Engineer: The target is an anti-anti-sigma factor from Rhodococcus kyotonensis: MTTATVVFHDDLVDVSDATRRYGIDVEKYSPAYTVLRLRGEFDMTTLAELTDTLADLAAGDAATDVDLSGVTFLYSGAANALIDAAHDSHGRLRLFAPNRAVEVVFTALGAAQLLSVPTFASAWQSHAA

The starting design is a 72-residue minibinder: PPPLFTMERNPEERTFTFTFNLDRLRSERAMRRLRRQARRRAARYISPERAEQLAERVVHVARLIVERVFGQ

Backbone model:
């Protein structure tokens, strides 16, 4: 039997900030498991915050899933930062992108193989909720 | 049969601890059952709106963990 134990806080809600075009949320679910949730548009103006966040996670030990499902635009420089982080972590940071905006950019960069594809892809379509 | 998960409430920390049975969470149908059961159980402790939000997050995290453990 394979199990996983994770902790959720009562006030864990999706934050919608109409004044920002992007979101970067580090969600620690256990000492060994973190999700980096990215939302919205990532361009040159967001690159420093993204790279600083990736560097902090790379310095840690937790298995980290970078959830790109909420990304609507990804500047190629931001995609390269994600590619570098995934490579440098030797698989500890994994990239999840069940959407075409990200898949197109990674394909153009020759890096689509870095994107994890869910076994039951329709189950990742959470935007309808 | 073993449950999809167990859930413990910690009212002092305002947390829920979920232990997922990953072997039972490998289909879309199982994820829909997880969402329904998690929402129903959490609603005993928090508002229905928050319970729905929690259930969606629980399912999202469960999917990621299942993919990490069983996907490649």
């Amino acid at each position: 039997m394979t199990t996983a134990t994770v902790v959720f806080h009562d006030d864990l809600v999706d934050v919608s900030d109409a004044t920002r075009r992007y979101g970067i949320d580090v969600e620690k679910y256990s000492p060994a498991y973190t999700v980096l949730r990215l939302r919205g548009e990532f361009d040159m103006t967001t690159l420093a915050e993204l790279t600083d966040t990736l560097a902090d996670l790379a310095a840690g030990d937790a298995a980290t899933d970078v959830d790109l499902s909420g990304v609507t635009f990804l500047y190629s420089g931001a995609a390269n930062a994600l590619i570098d982080a995934a490579h440098d972590s030797h698989g500890r940071l994994r990239l999840f992108a069940p959407n075409r905006a990200v898949e197109v950019v990674f394909t153009a960069l020759g890096a689509a193989q870095l994107l994890s594809v869910p076994t039951f892809a329709s189950a990742w379509q959470s935007h309808a909720a | 049969p073993p449950p999809l998960f167990t859930m413990e409430r910690n009212p002092e920390e305002r947390t829920f601890t979920f232990t997922f049975n990953l072997d039972r969470l490998r289909s879309e149908r199982a994820m829909r059952r997880l969402r329904r059961q998690a929402r129903r159980r959490a609603a005993r402790y928090i508002s229905p709106e928050r319970a729905e939000q929690l259930a969606e997050r629980v399912v999202h995290v469960a999917r990621l963990i299942v993919e990490r453990v069983f996907g490649q």

How does it sit?

Analyst: Its second strand pairs with the target's backbone at Ala4, Val6 and Phe8. Its second helix lies across the target's sheet, while its first reaches the target's Phe120 and Ala123. All structures here, and all verdicts on binding, are computed rather than measured. This design is our first reference.

Engineer: What does Arg9Tyr do?

Analyst: The ranking holds steady, so the reference stays. On the binder's first strand, a salt bridge to the target's Asp10 becomes a hydrogen bond plus packing, apparently an even trade.

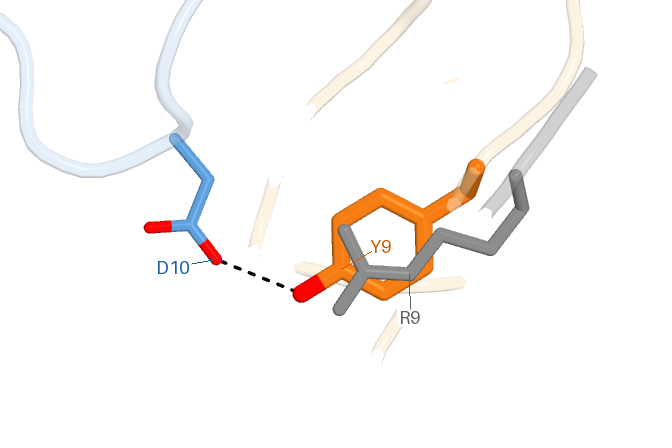
Arg9Tyr beside the target's Asp10, with the old side chain gray, the new one orange and target residues blue. Only one of the repeated predictions is pictured each time, with dashes for its possible hydrogen bonds; the text goes by what most predictions agree on, which may be fewer bonds.

Engineer: And Thr15Ser, Gln53Leu and Val59His together?

Analyst: They are predicted to be harmless, but aren't kept. The smaller serine on the second strand retains the target's His9 and loses Val7. In the binder's second helix, Leu53 meets the target's Val13 as glutamine did, and position 59 still has no lasting contact.

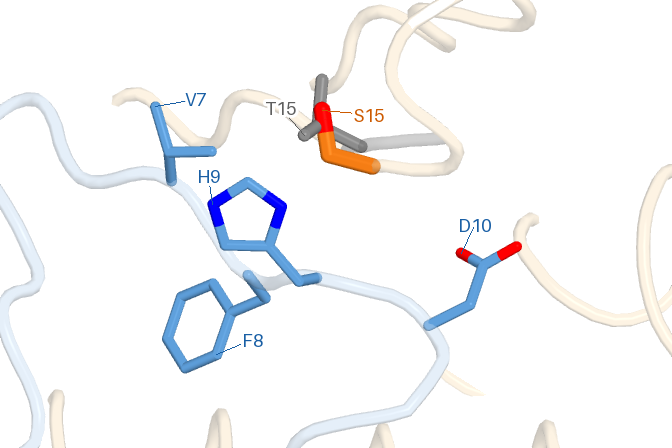
Thr15Ser with the target's Val7, Phe8, His9 and Asp10.

Engineer: How about Arg14Lys with Asn21Ala?

Analyst: The design ranks level with the reference, which stands. Lysine keeps the backbone bond to the target's Asp10 but drops the salt bridge to Asp11, and alanine only grazes the target's Met1. Both lost contacts, at opposite ends of the binder's second strand, look dispensable.

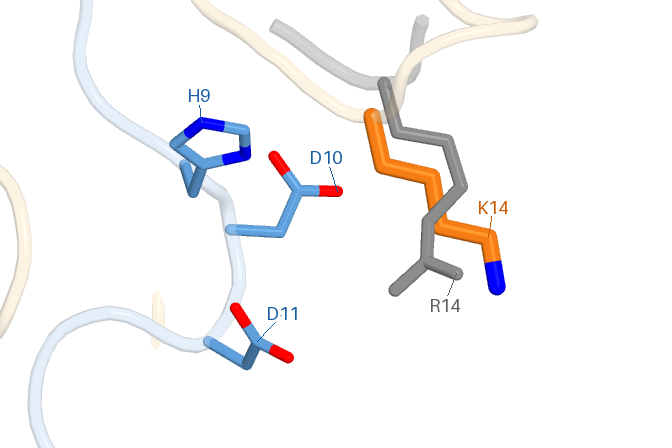
Arg14Lys near the target's His9, Asp10 and Asp11.

Engineer: What happens with Leu22Tyr?

Analyst: The modelled interface deteriorates sharply, and the mutation is dropped. This loop residue still lies against the target's Thr2, Thr3 and Ala4, even adding a hydrogen bond to Met1. However, the binder's Asp23 and Phe70 each lose a contact with the target's Thr2, so the ring may displace its neighbours.

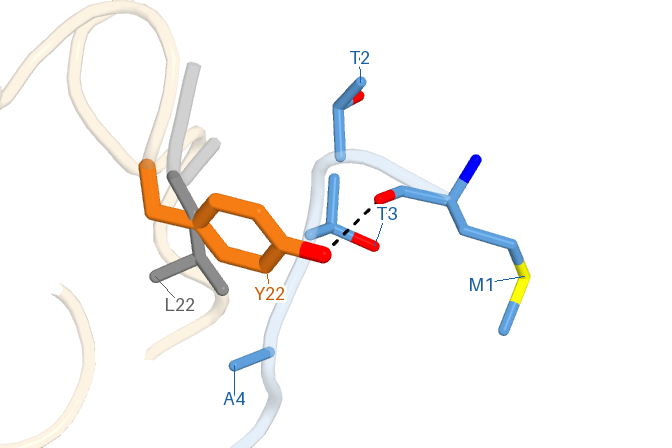
Leu22Tyr alongside target residues Met1 to Ala4.

Engineer: What about Leu64Met, in the second helix?

Analyst: It ranks higher and becomes the reference. Leucine touches the target's Val35, Phe96 and Trp124; methionine keeps the first two and reaches Asp65 and Asp67. The binder's Arg57 also gains bonds to the target's Tyr29 and Asp67. A flexible, unbranched chain may seat the helix better on the sheet.

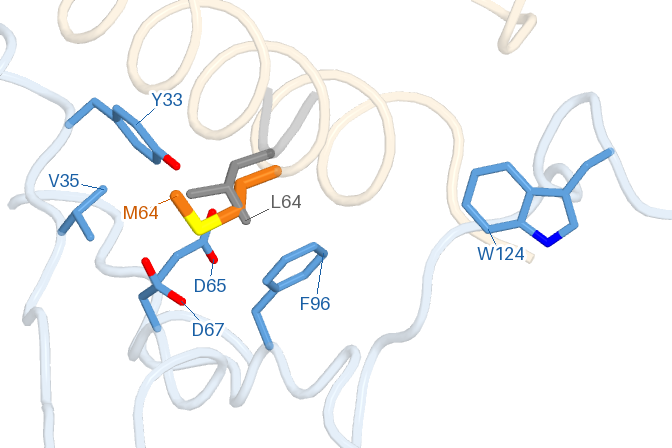
Leu64Met among the target's Val35, Asp65, Asp67, Phe96 and Trp124.

Engineer: Next, Leu22Ala, Glu28Tyr and Gln72Met?

Analyst: This combination is predicted to bind more weakly and is set aside. Alanine no longer reaches the target's Thr3 and Ala4. The binder's Tyr28 shifts from the target's Phe120 to Trp124, while the new terminal methionine picks up Phe120. Lost loop packing is a plausible cause, though no mutation is isolated.

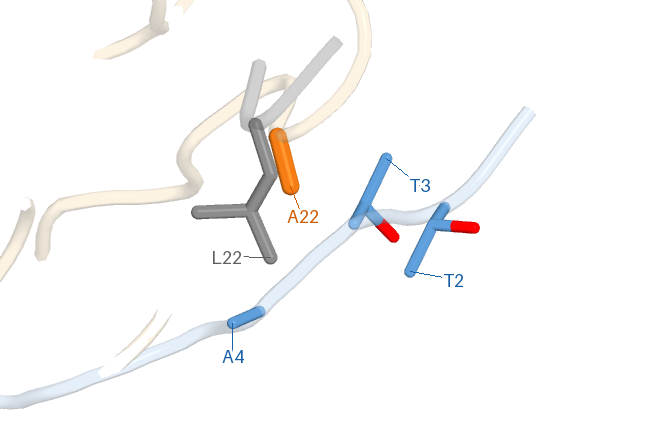
Leu22Ala beside the target's Thr2, Thr3 and Ala4.

Engineer: And Thr15Ser paired with Arg63Ala?

Analyst: The modelled interface improves, giving a new reference. Serine again gives up the target's Val7, and the binder's position 63 makes only glancing contact before and after. Elsewhere, the binder's Glu28 gains hydrogen bonds to the target's Ala121 and Ser122, and its Val59 meets Ala123. Removing a long arginine may let that target helix approach, but the credit belongs to the pair.

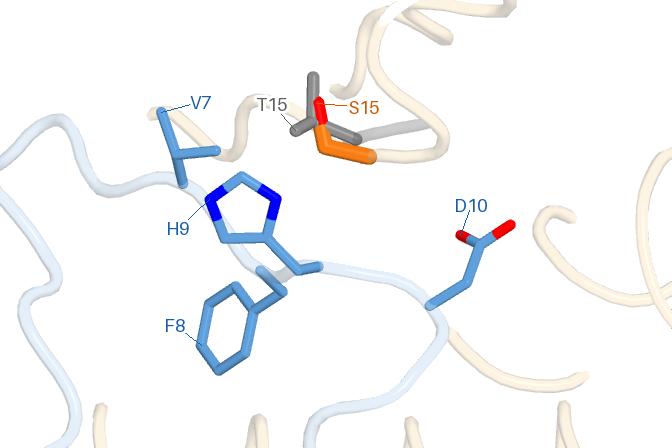
Thr15Ser against target residues Val7 to Asp10.

Engineer: What follows from Arg32Leu and Glu52Asp?

Analyst: Predicted binding is essentially unchanged, as is the reference. The binder's Arg32 only brushes the target's Ser122, and neither replacement holds a contact, so these helical positions seem peripheral.

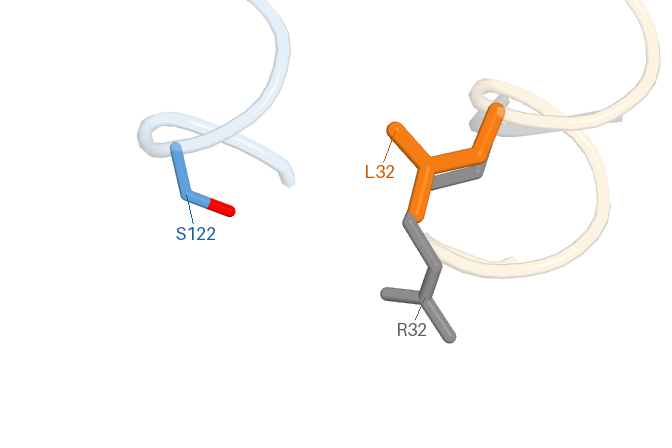
Arg32Leu with the target's Ser122.

Engineer: How does Asp23Glu fare?

Analyst: It ranks about the same and isn't adopted. The longer loop acid still rests on the target's Met1 and Thr2, with its hydrogen bond moving from Thr2's backbone to the side chain.

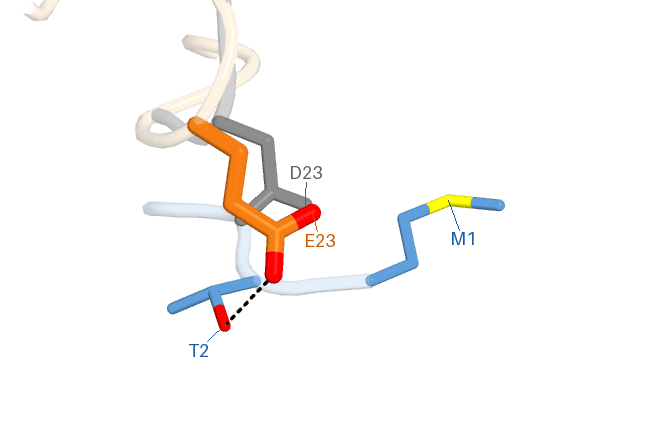
Asp23Glu beside the target's Met1 and Thr2.

Engineer: And Arg35Met, in the first helix?

Analyst: The modelled interface is no better or worse, so the reference stays. Arginine leans on the target's His127, while methionine finds no regular partner.

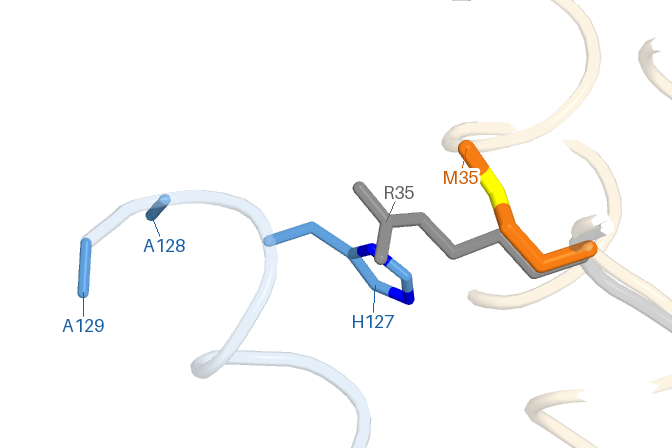
Arg35Met near the target's His127, Ala128 and Ala129.

Engineer: What about Arg35Ser?

Analyst: That is predicted to be harmless too, and the reference keeps arginine. Serine also loses the target's His127. With both a long nonpolar and a small polar replacement tolerated, that contact probably contributes little.

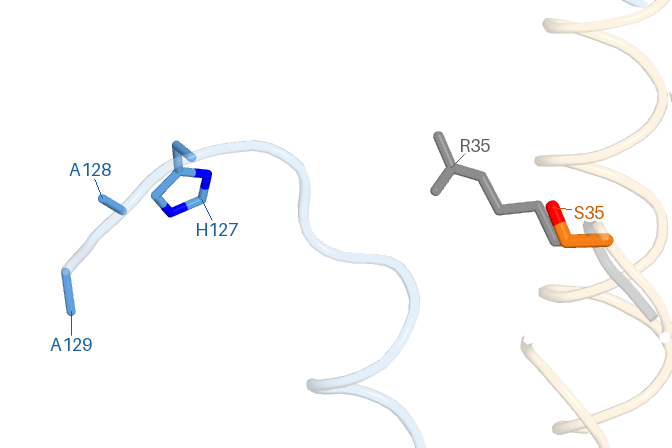
Arg35Ser near the target's His127, Ala128 and Ala129.

Engineer: What does Met31Gln do in that helix?

Analyst: It leaves the ranking, and the reference, where they are. Glutamine is similar in length and still covers the target's Phe120, so a polar tip seems acceptable here.

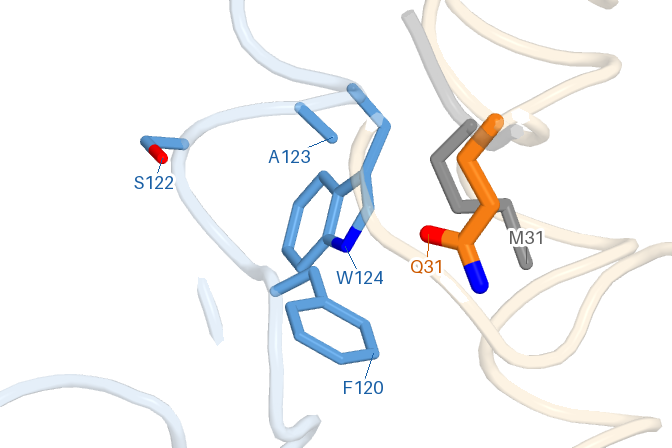
Met31Gln with the target's Phe120, Ser122, Ala123 and Trp124.

Engineer: And Met64Val?

Analyst: The design ranks far lower, so methionine stays. Valine touches the target's Tyr33 and Asp65 but loses Val35, Phe96 and Trp124, all contacted by methionine in the current reference. It is probably too short for this hydrophobic patch, and its branching suits a helix poorly.

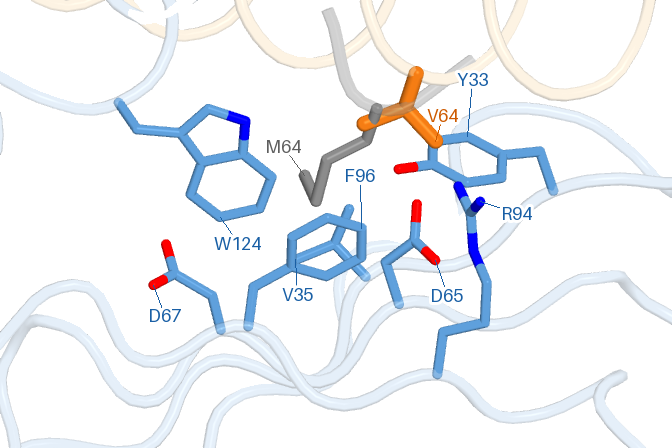
Met64Val among the target's Tyr33, Val35, Asp65, Phe96 and Trp124.

Engineer: Next door, what about Ile65His?

Analyst: It is predicted to be very harmful and is discarded. Histidine meets the same target residues, Ala4 and Tyr33, but the binder's Met64 loses the target's Val35, and its Arg57 loses bonds to Tyr29 and Asp67. A polar ring on this nonpolar surface may unsettle the helix.

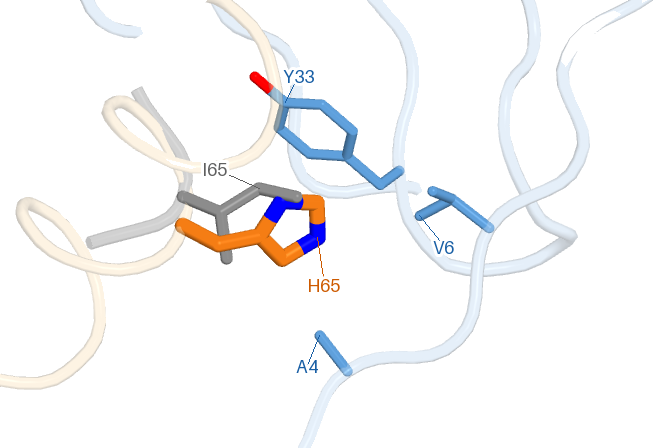
Ile65His with the target's Ala4, Val6 and Tyr33.

Engineer: How do Arg26Leu, His60Arg and Glu67Tyr do together?

Analyst: They are predicted to bind more tightly, and this becomes the reference. The binder's Arg60 keeps histidine's contact with the target's Trp124, adding a salt bridge to Asp67 and hydrogen bonds to Ser69 and Ala123. Its Arg57, meanwhile, lets go of the target's Asp67. The binder's Tyr67 trades hydrogen bonds for broader packing, across the target's Arg94, Phe96 and Ser116, while its loop position 26 stays marginal. Charge pairing and aromatic packing could both contribute; this step cannot separate them.

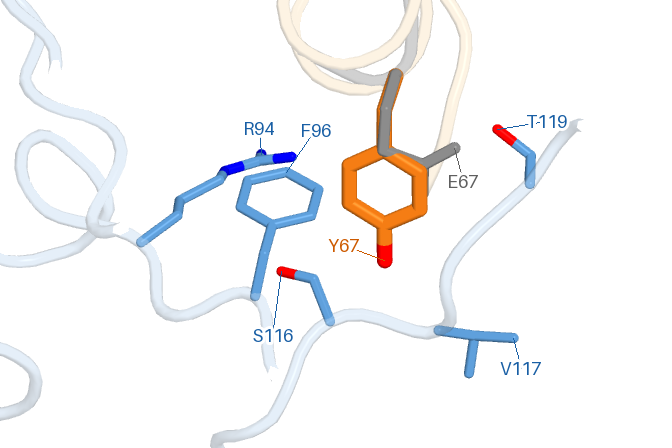
Glu67Tyr with the target's Arg94, Phe96, Ser116 and Thr119.

Engineer: And Glu13Met, Leu22Tyr and Arg60Lys?

Analyst: That design ranks lower and isn't kept. The binder's loop position 13 hardly reaches the target's His9 either way. Lysine preserves the bonds to the target's Asp67 and Ser69 but loses the one to Ala123. With tyrosine, the binder's Asp23 again loses its bond to the target's Thr2 backbone. Leu22Tyr is the likeliest cause, given its earlier result alone.

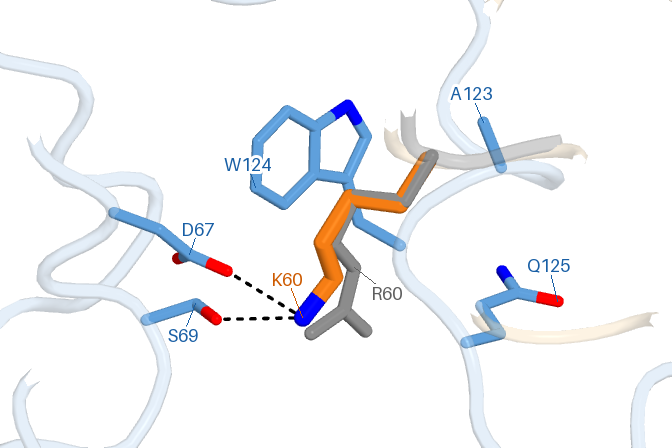
Arg60Lys among the target's Asp67, Ser69, Ala123 and Trp124.

Engineer: Which design comes out best overall?

Analyst: The one carrying Thr15Ser, Arg26Leu, His60Arg, Arg63Ala, Leu64Met and Glu67Tyr. It ranks far higher than the start, with a confidently predicted interface.

Its sequence is: PPPLFTMERNPEERSFTFTFNLDRLLSERAMRRLRRQARRRAARYISPERAEQLAERVVRVAAMIVYRVFGQ

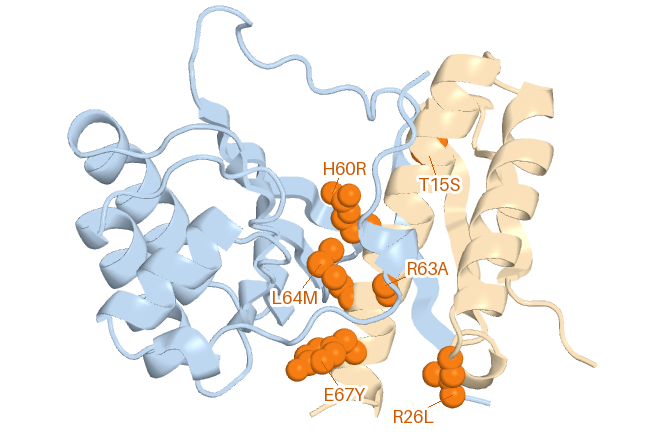
The final complex, with the target pale blue, the binder pale orange and side chains that differ from the start as orange spheres.

Engineer: So what does this target want from a binder?

Analyst: The predictions favor a strand paired with the target's edge, with the binder's Phe18 and Phe20 covering the target's Phe8, and a helix fitted closely to the sheet. On the binder, they favor a long, flexible hydrophobic residue at 64, isoleucine at 65 and leucine at 22. With less certainty, because they arrive in groups, they favor a small residue at 63, arginine at 60 facing the target's Asp67, and an aromatic at 67 over the target's Phe96. Binder positions 9, 23, 31 and 35 tolerate the replacements tried. The changes to avoid are a bulky ring at 22, a short branched side chain at 64 and a polar ring at 65.